The target is the bacterial methylated-DNA-[protein]-cysteine S-methyltransferase DNA binding domain-containing protein.

Target sequence: MNDFFEQVYAIVGKIPYGKVVSYGEISWMLGRPRSAREVGRAMRFCPEKLPCHRVVRADGSITGDSHAEVRKILLENEGITFLPGGRVDMKTHRWSG

Starting nanobody, numbered sequentially along the chain: QVQLVESGGGLVQAGASLRLSCAASGSIFDYPEYDIGWYRQAPGKQRELVAAILFSTDKTNYADSVKGRFTISRDRAKNMVYLQMNSLKPEDTAVYYCNFNDNDEDDSYESWGQGTQVTVSS

Co-folded model of the target and the binder:
Amino acid sequence: MNDFFEQVYAIVGKIPYGKVVSYGEISWMLGRPRSAREVGRAMRFCPEKLPCHRVVRADGSITGDSHAEVRKILLENEGITFLPGGRVDMKTHRWSG
Amino acid sequence: QVQLVESGGGLVQAGASLRLSCAASGSIFDYPEYDIGWYRQAPGKQRELVAAILFSTDKTNYADSVKGRFTISRDRAKNMVYLQMNSLKPEDTAVYYCNFNDNDEDDSYESWGQGTQVTVSS
């Protein structure tokens, strides 16, 4: 049982449709600044029922693992726009919590 | 590569106020993932985070010992971060450091200022 991971997943479940948030911003929402790396570790095990695709890197890039294209499609289906070069338009779609 | 310069420290009486300033080099304020924080270290104590501000949302974080007395803020136009310290107590005596963090998800980078002494006499 990892209380930090469960706190991360609670935040992920609150991210609204059509919005995104960065790993670092989640750490700050939890009152644990500078824990973006630990949030990233939690996201590796993000439950499938949660909107895990709404968590992106701070610069709007999507982590380039085997599921990156699926996450991009999921975001596009929510109306999220991408800048030239393939980064999420964070200015438009950032969730402030 | 990121340079930080603190100012505003000094010797004051208990109950007084001080405002610390941190000037930051470059265009770091254009990067929403970055944060600047104030740490302090008293002799024989561990360095502790006092206050920090995240650039994307201006969300702040405070140590419990300073909540309600200290306020962190920034002036984007001047590339400055401030720590307003009110109702100072002798226990606030420490060297205060401005600290930058890039919040990289893989391997974060920090930069530290030189420190400024705050001494609160009873």
């Amino acid at each position: 049982m990892n209380d930090f991971f469960e706190q991360v997943y609670a935040i992920v479940g609150k991210i609204p449709y059509g919005k995104v948030v960065s790993y670092g911003e989640i750490s700050w929402m939890l009152g644990r600044p500078r824990s973006a790396r630990e949030v990233g570790r939690a996201m590796r095990f993000c439950p499938e029922k949660l909107p895990c695709h709404r968590v992106v890197r701070a610069d709007g890039s999507i982590t380039g693992d085997s599921h990156a294209e699926v996450r991009k499609i999921l975001l596009e289906n929510e109306g999220i726009t991408f800048l030239p070069g393939g980064r999420v338009d964070m200015k438009t779609h950032r969730w402030s919590g | 590569q990121v340079q930080l310069v603190e100012s505003g420290g000094g010797l004051v009486q208990a109950g007084a106020s001080l405002r610390l300033s941190c000037a930051a080099s470059g265009s770091i304020f254009d990067y929403p993932e970055y944060d600047i924080g104030w740490y302090r270290q008293a002799p024989g104590k561990q360095r502790e985070l006092v206050a920090a501000i995240l650039f994307s949302t201006d969300k702040t974080n405070y140590a419990d010992s300073v909540k309600g007395r200290f306020t962190i803020s920034r002036d984007r136009a001047k590339n400055m971060v401030y720590l307003q310290m009110n109702s100072l107590k002798p226990e606030d005596t420490a060297v205060y450091y401005c600290n930058f963090n890039d919040n990289d998800e893989d391997d974060s980078y920090e930069s530290w200022g030189q420190g400024t002494q705050v001494t609160v006499s009873s």

All structures and binding outcomes described here were predicted by computation, and none has been measured.

The first variant carried P32I in the binder's CDR1, and its predicted affinity was higher. Proline had only grazed target R94, whereas isoleucine packed against target D59 and M90, probably offering a better nonpolar partner for the methionine. Neighboring binder E33 also gained a hydrogen bond to target S22, although binder E105 lost one to the backbone of target A58. This variant became the current lead.

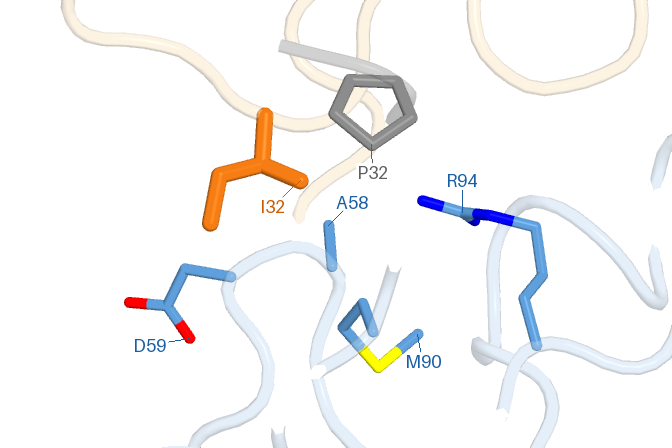
P32I near target A58, D59, M90 and R94, with the old side chain gray, the new one orange and target residues blue. These views use one predicted model apiece and draw its polar contacts as dashes; some don't hold up in repeat predictions, and the text doesn't count them.

A52S, in CDR2, gave a far lower predicted affinity than the current lead. Alanine had rested against target W28, and a hydroxyl may be poorly tolerated where a methyl group met the aromatic ring. The variant could not be placed reliably on the target, so this explanation is tentative.

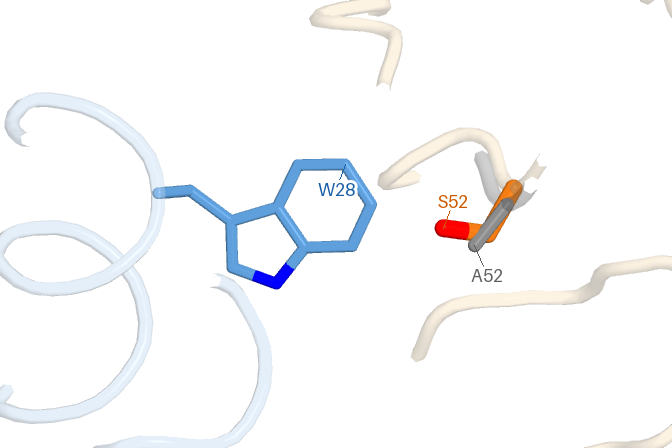
A52S beside target W28.

With D35F in CDR1, predicted affinity was lower. Aspartate had touched target W28 and formed a salt bridge with target R34. Phenylalanine lay against W28, P33 and R34 but could not pair with the arginine's charge, and binder Y39 lost its hydrogen bond to R34 too. The extra packing apparently did not repay these losses.

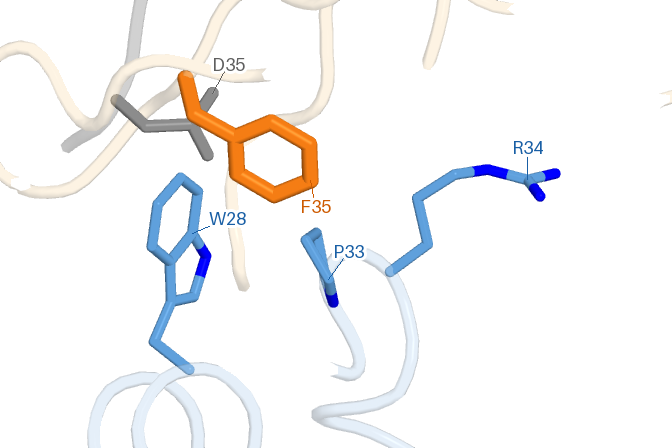
D35F among target W28, P33 and R34.

The CDR3 substitution E105P raised predicted affinity. Glutamate had contacted target Y23, A36 and R57, forming a salt bridge with the last, while proline kept only Y23. Elsewhere, binder E33 gained a salt bridge with target R94 and binder N61 settled against target W28, although binder N103 lost its hydrogen bond to W28. Proline restricts the backbone and may have favored a useful loop shape. E105P joined P32I in the current lead.

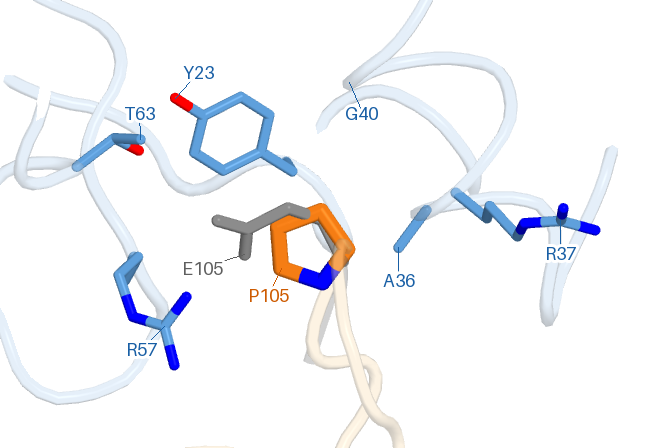
E105P with target Y23, A36, R57 and nearby residues.

Predicted affinity fell with D107S in CDR3. Aspartate had made no consistent target contact, and serine merely brushed target R37, while binder S56 lost its contacts with target E25 and R94. The local contacts do not explain the drop, though removing a negative charge near arginines may have weakened longer-range attraction.

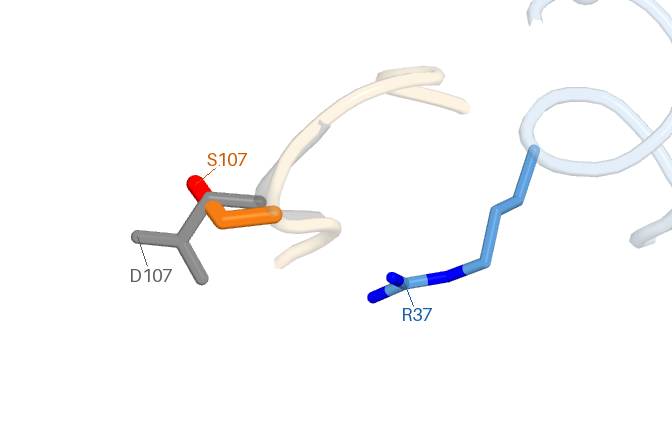
D107S near target R37.

G37E, in CDR1, made predicted affinity much lower. Glycine had scarcely reached target R34, whereas glutamate packed against it and formed a salt bridge. However, binder L54 and S56 both lost their contacts with target E25. Fitting a long side chain where there had been none may have shifted the binder, costing more than the new charge pair returned.

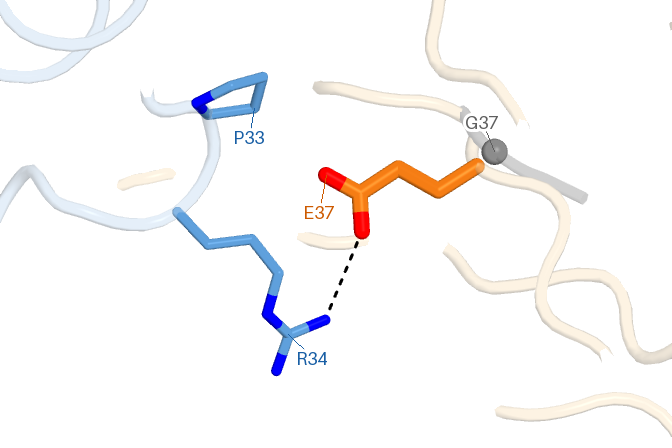
G37E beside target P33 and R34.

The next variant, P105W in CDR3, had a far lower predicted affinity. Proline had packed against target Y23, and tryptophan extended that contact to target A36, G40 and T63, while binder L54 lost its packing with target E25. Since proline outperformed both glutamate and tryptophan, compactness or backbone shape seems to matter more here than reach.

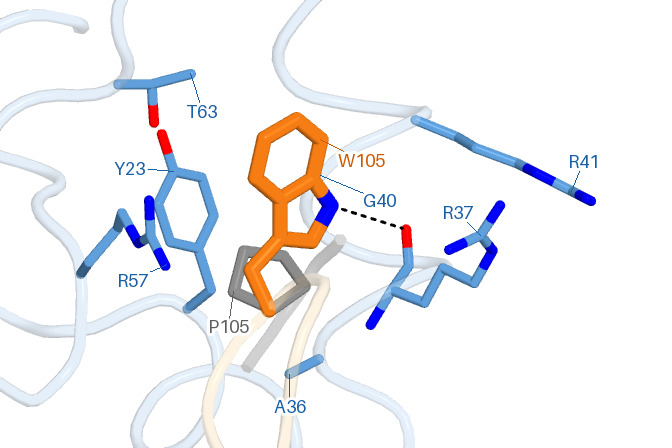
P105W with target Y23, A36, G40, T63 and their neighbors.

D35F was tried again, now alongside both P32I and E105P, and predicted affinity was far lower. In the current lead, aspartate packed against target W28 and R34 and paired with the arginine's charge. No dependable complex emerged for phenylalanine, but the result again suggested a need for that salt bridge.

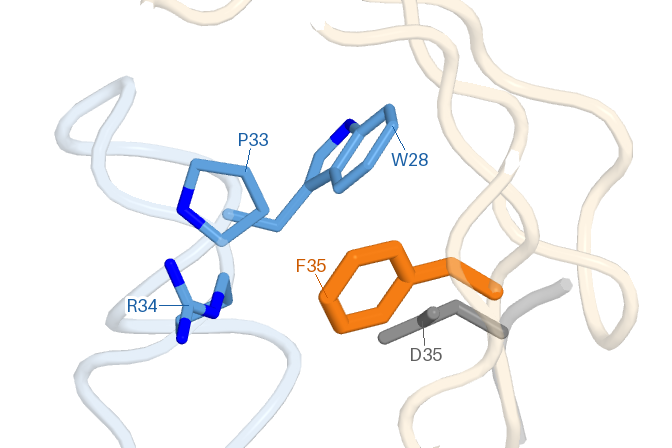
D35F in the E105P background, with target W28, P33 and R34.

D106E in CDR3 left predicted affinity essentially unchanged. Both acids formed a salt bridge with target R57, suggesting that this position tolerates a longer side chain when the charge is preserved. The current lead kept D106.

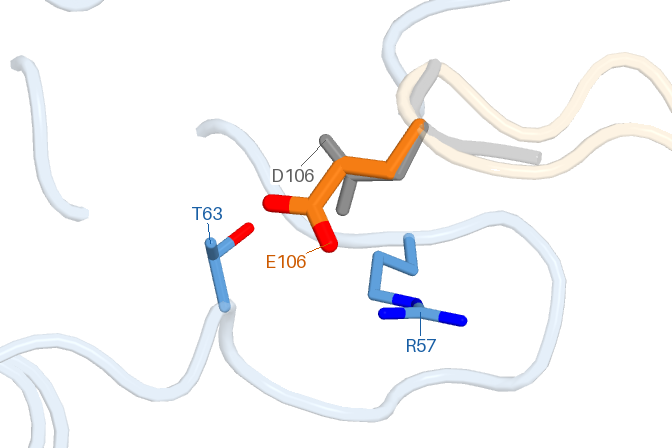
D106E near target R57 and T63.

For T60W in CDR2, predicted affinity was lower. Threonine and tryptophan each made only glancing contact with target W28, so the large ring added no real packing. The contacts offer no clear reason for the decline.

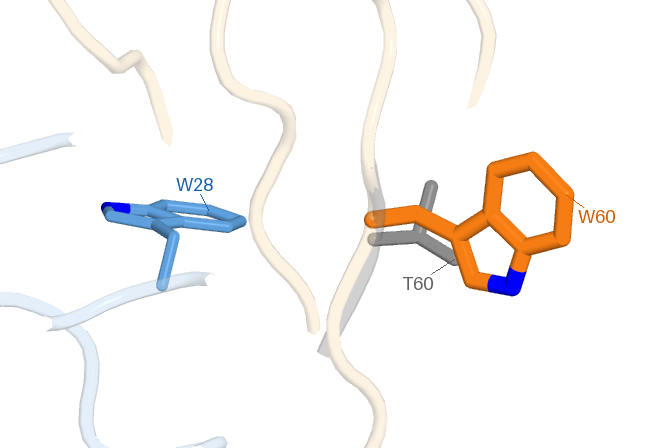
T60W beside target W28.

N103F, in CDR3, lowered predicted affinity sharply. Asparagine had sat against target G24, and the variant yielded no trustworthy binding arrangement. Contact with a glycine implies a close approach to the target's backbone, where a rigid phenyl ring may not have fitted.

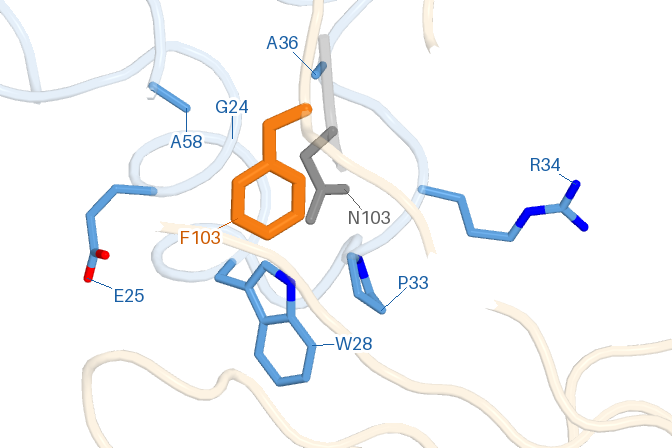
N103F with target G24, E25, W28 and surrounding residues.

Reversing a CDR1 charge with E33R gave a lower predicted affinity. Glutamate had made a hydrogen bond to target S22 and a salt bridge with target R94, despite lying near the like-charged target E25. Arginine paired with target D59 instead, and binder I32 shifted its packing from D59 to R94. The original network was apparently worth more than the replacement salt bridge.

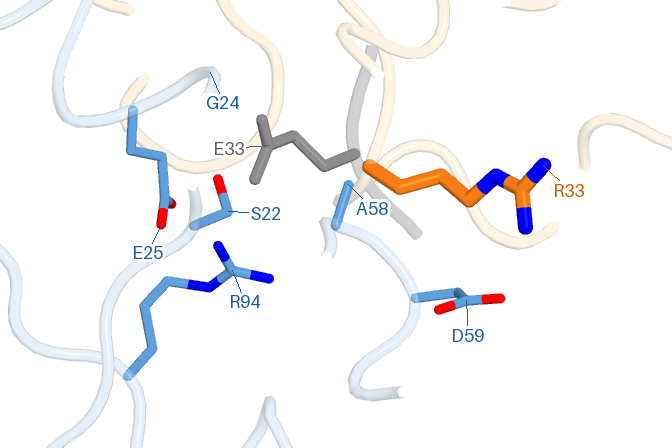
E33R among target S22, E25, A58, D59 and R94.

With K59R in CDR2, predicted affinity was higher. Lysine had only skimmed target W28 and M29. Arginine packed against both, formed a salt bridge with target E25 and donated a hydrogen bond to the backbone of target S96. Binder T57 also gained a hydrogen bond to E25. Arginine's broad, flat guanidinium group probably suited this mix of nonpolar surface and oxygen acceptors. The current lead now carried P32I, E105P and K59R.

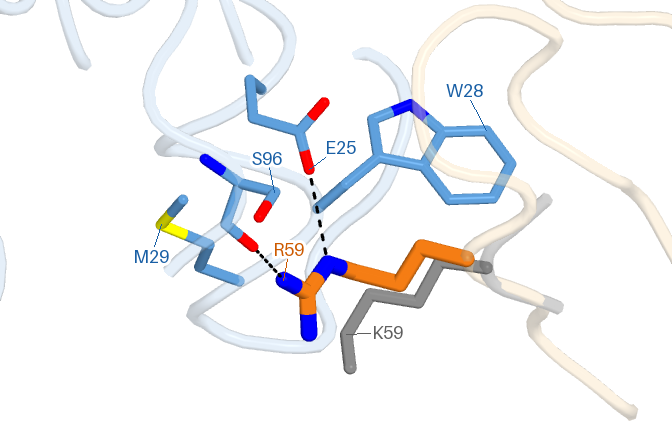
K59R with target E25, W28, M29 and S96.

The CDR3 substitution N101M reduced predicted affinity. Both side chains lay against target R34, but with methionine, binder D35 lost its salt bridge to that arginine and binder S56 lost its hydrogen bond to target E25. A longer, nonpolar neighbor may have disturbed the polar groups around R34.

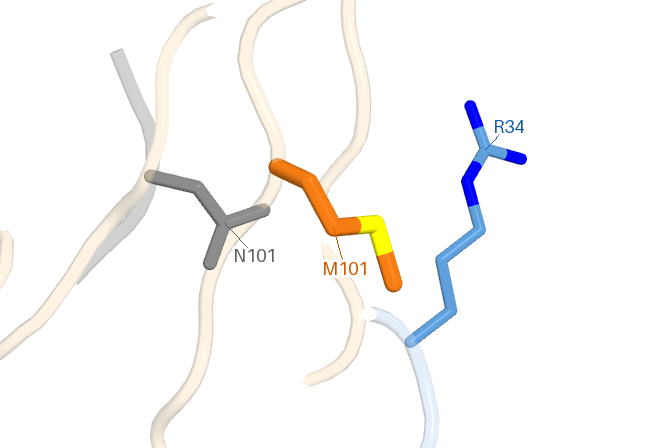
N101M beside target R34.

Predicted affinity was lower for D102L in CDR3. Aspartate had been in marginal contact with target A58, and leucine found no steady partner. Exchanging an acid for an unpartnered hydrophobic group may have altered the loop or its solvation, although the contacts leave the cause uncertain.

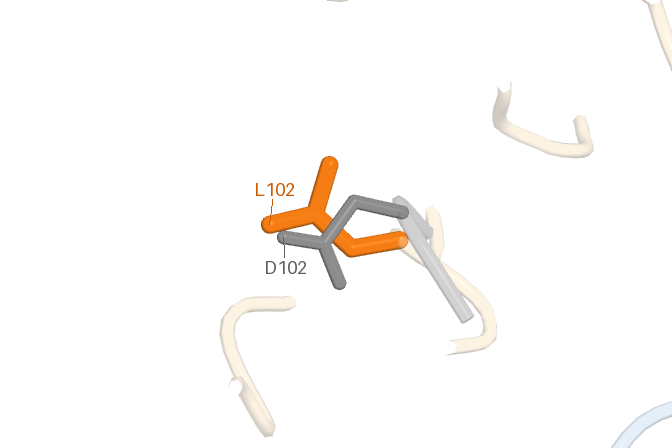
D102L, with no target residue close enough to be drawn.

D104G, also in CDR3, resulted in a far lower predicted affinity. Aspartate had formed a salt bridge with target R57, whereas glycine only grazed target A36. Losing that charge pair was the likely cost, perhaps compounded by a more flexible loop.

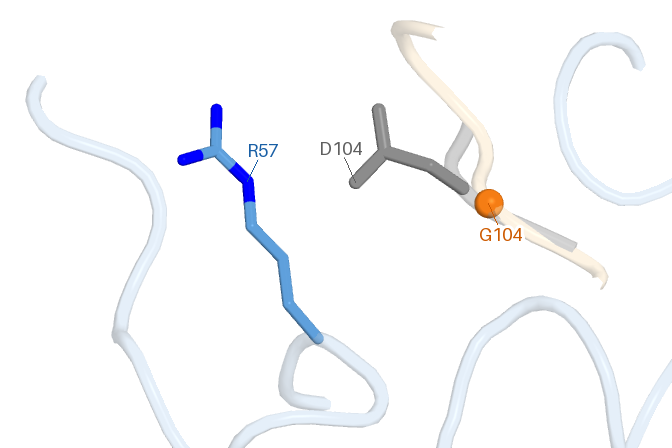
D104G near target R57.

With D35L in CDR1, predicted affinity dropped steeply. Aspartate had contacted target W28 and bridged to target R34, and the leucine variant could not be modelled with confidence on the target. Leucine branches like aspartate but has no charge. Together with the phenylalanine results, this points to the missing carboxylate more than to aromatic bulk.

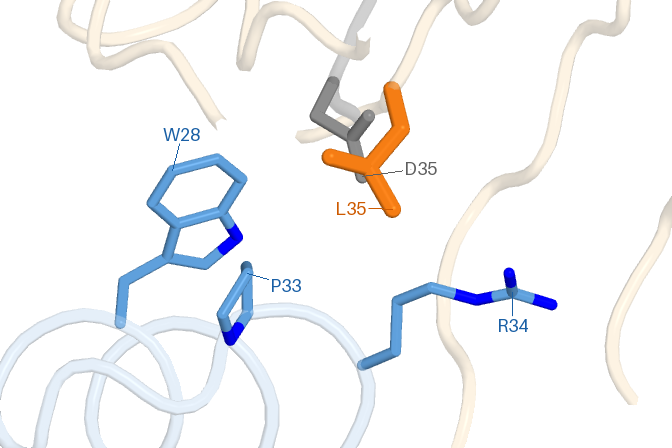
D35L among target W28, P33 and R34.

The best design overall combined P32I, K59R and E105P. Its predicted affinity was far higher than that of the starting nanobody, and its interface was modelled with moderate confidence.

Final sequence: QVQLVESGGGLVQAGASLRLSCAASGSIFDYIEYDIGWYRQAPGKQRELVAAILFSTDRTNYADSVKGRFTISRDRAKNMVYLQMNSLKPEDTAVYYCNFNDNDPDDSYESWGQGTQVTVSS

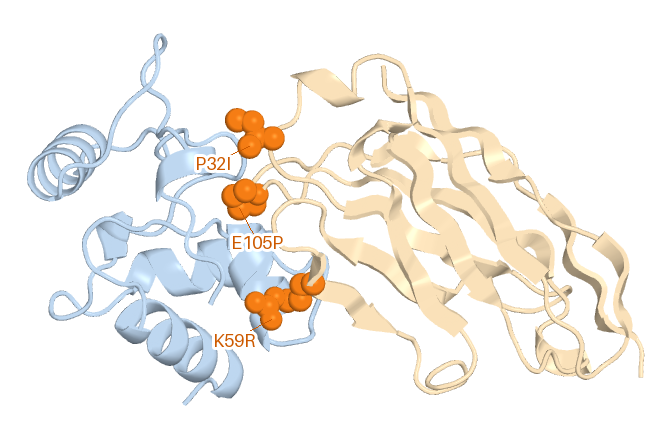
The final complex, with the target pale blue, the binder pale orange and the side chains of I32, R59 and P105 as orange spheres.

Against this target, the predictions favor a binder that meets its arginines with well-placed acidic and polar side chains. Target R34 is best served by binder D35, supported by Y39, N99 and N101. Target R57 pairs with binder D104 and either acid at position 106, and target R94 with binder E33. Around target W28 and E25, the favored arrangement combines nonpolar packing from binder A52 and L54, hydrogen bonds from S56, T57 and N103, and an arginine at 59 that supplies both packing and charge. The predictions also prefer isoleucine at binder position 32, beside target D59, and a compact proline at 105, against target Y23 and A36.

They disfavor hydrophobic replacements at binder positions 35, 101 and 102, large aromatic rings at 60, 103 and 105, serine at 52 and glutamate in place of G37. Removing the acids at 33, 104 or 107 is also predicted to weaken binding. A new salt bridge or broader packing was not enough by itself, so each substitution is best judged by what it does to the whole modelled interface.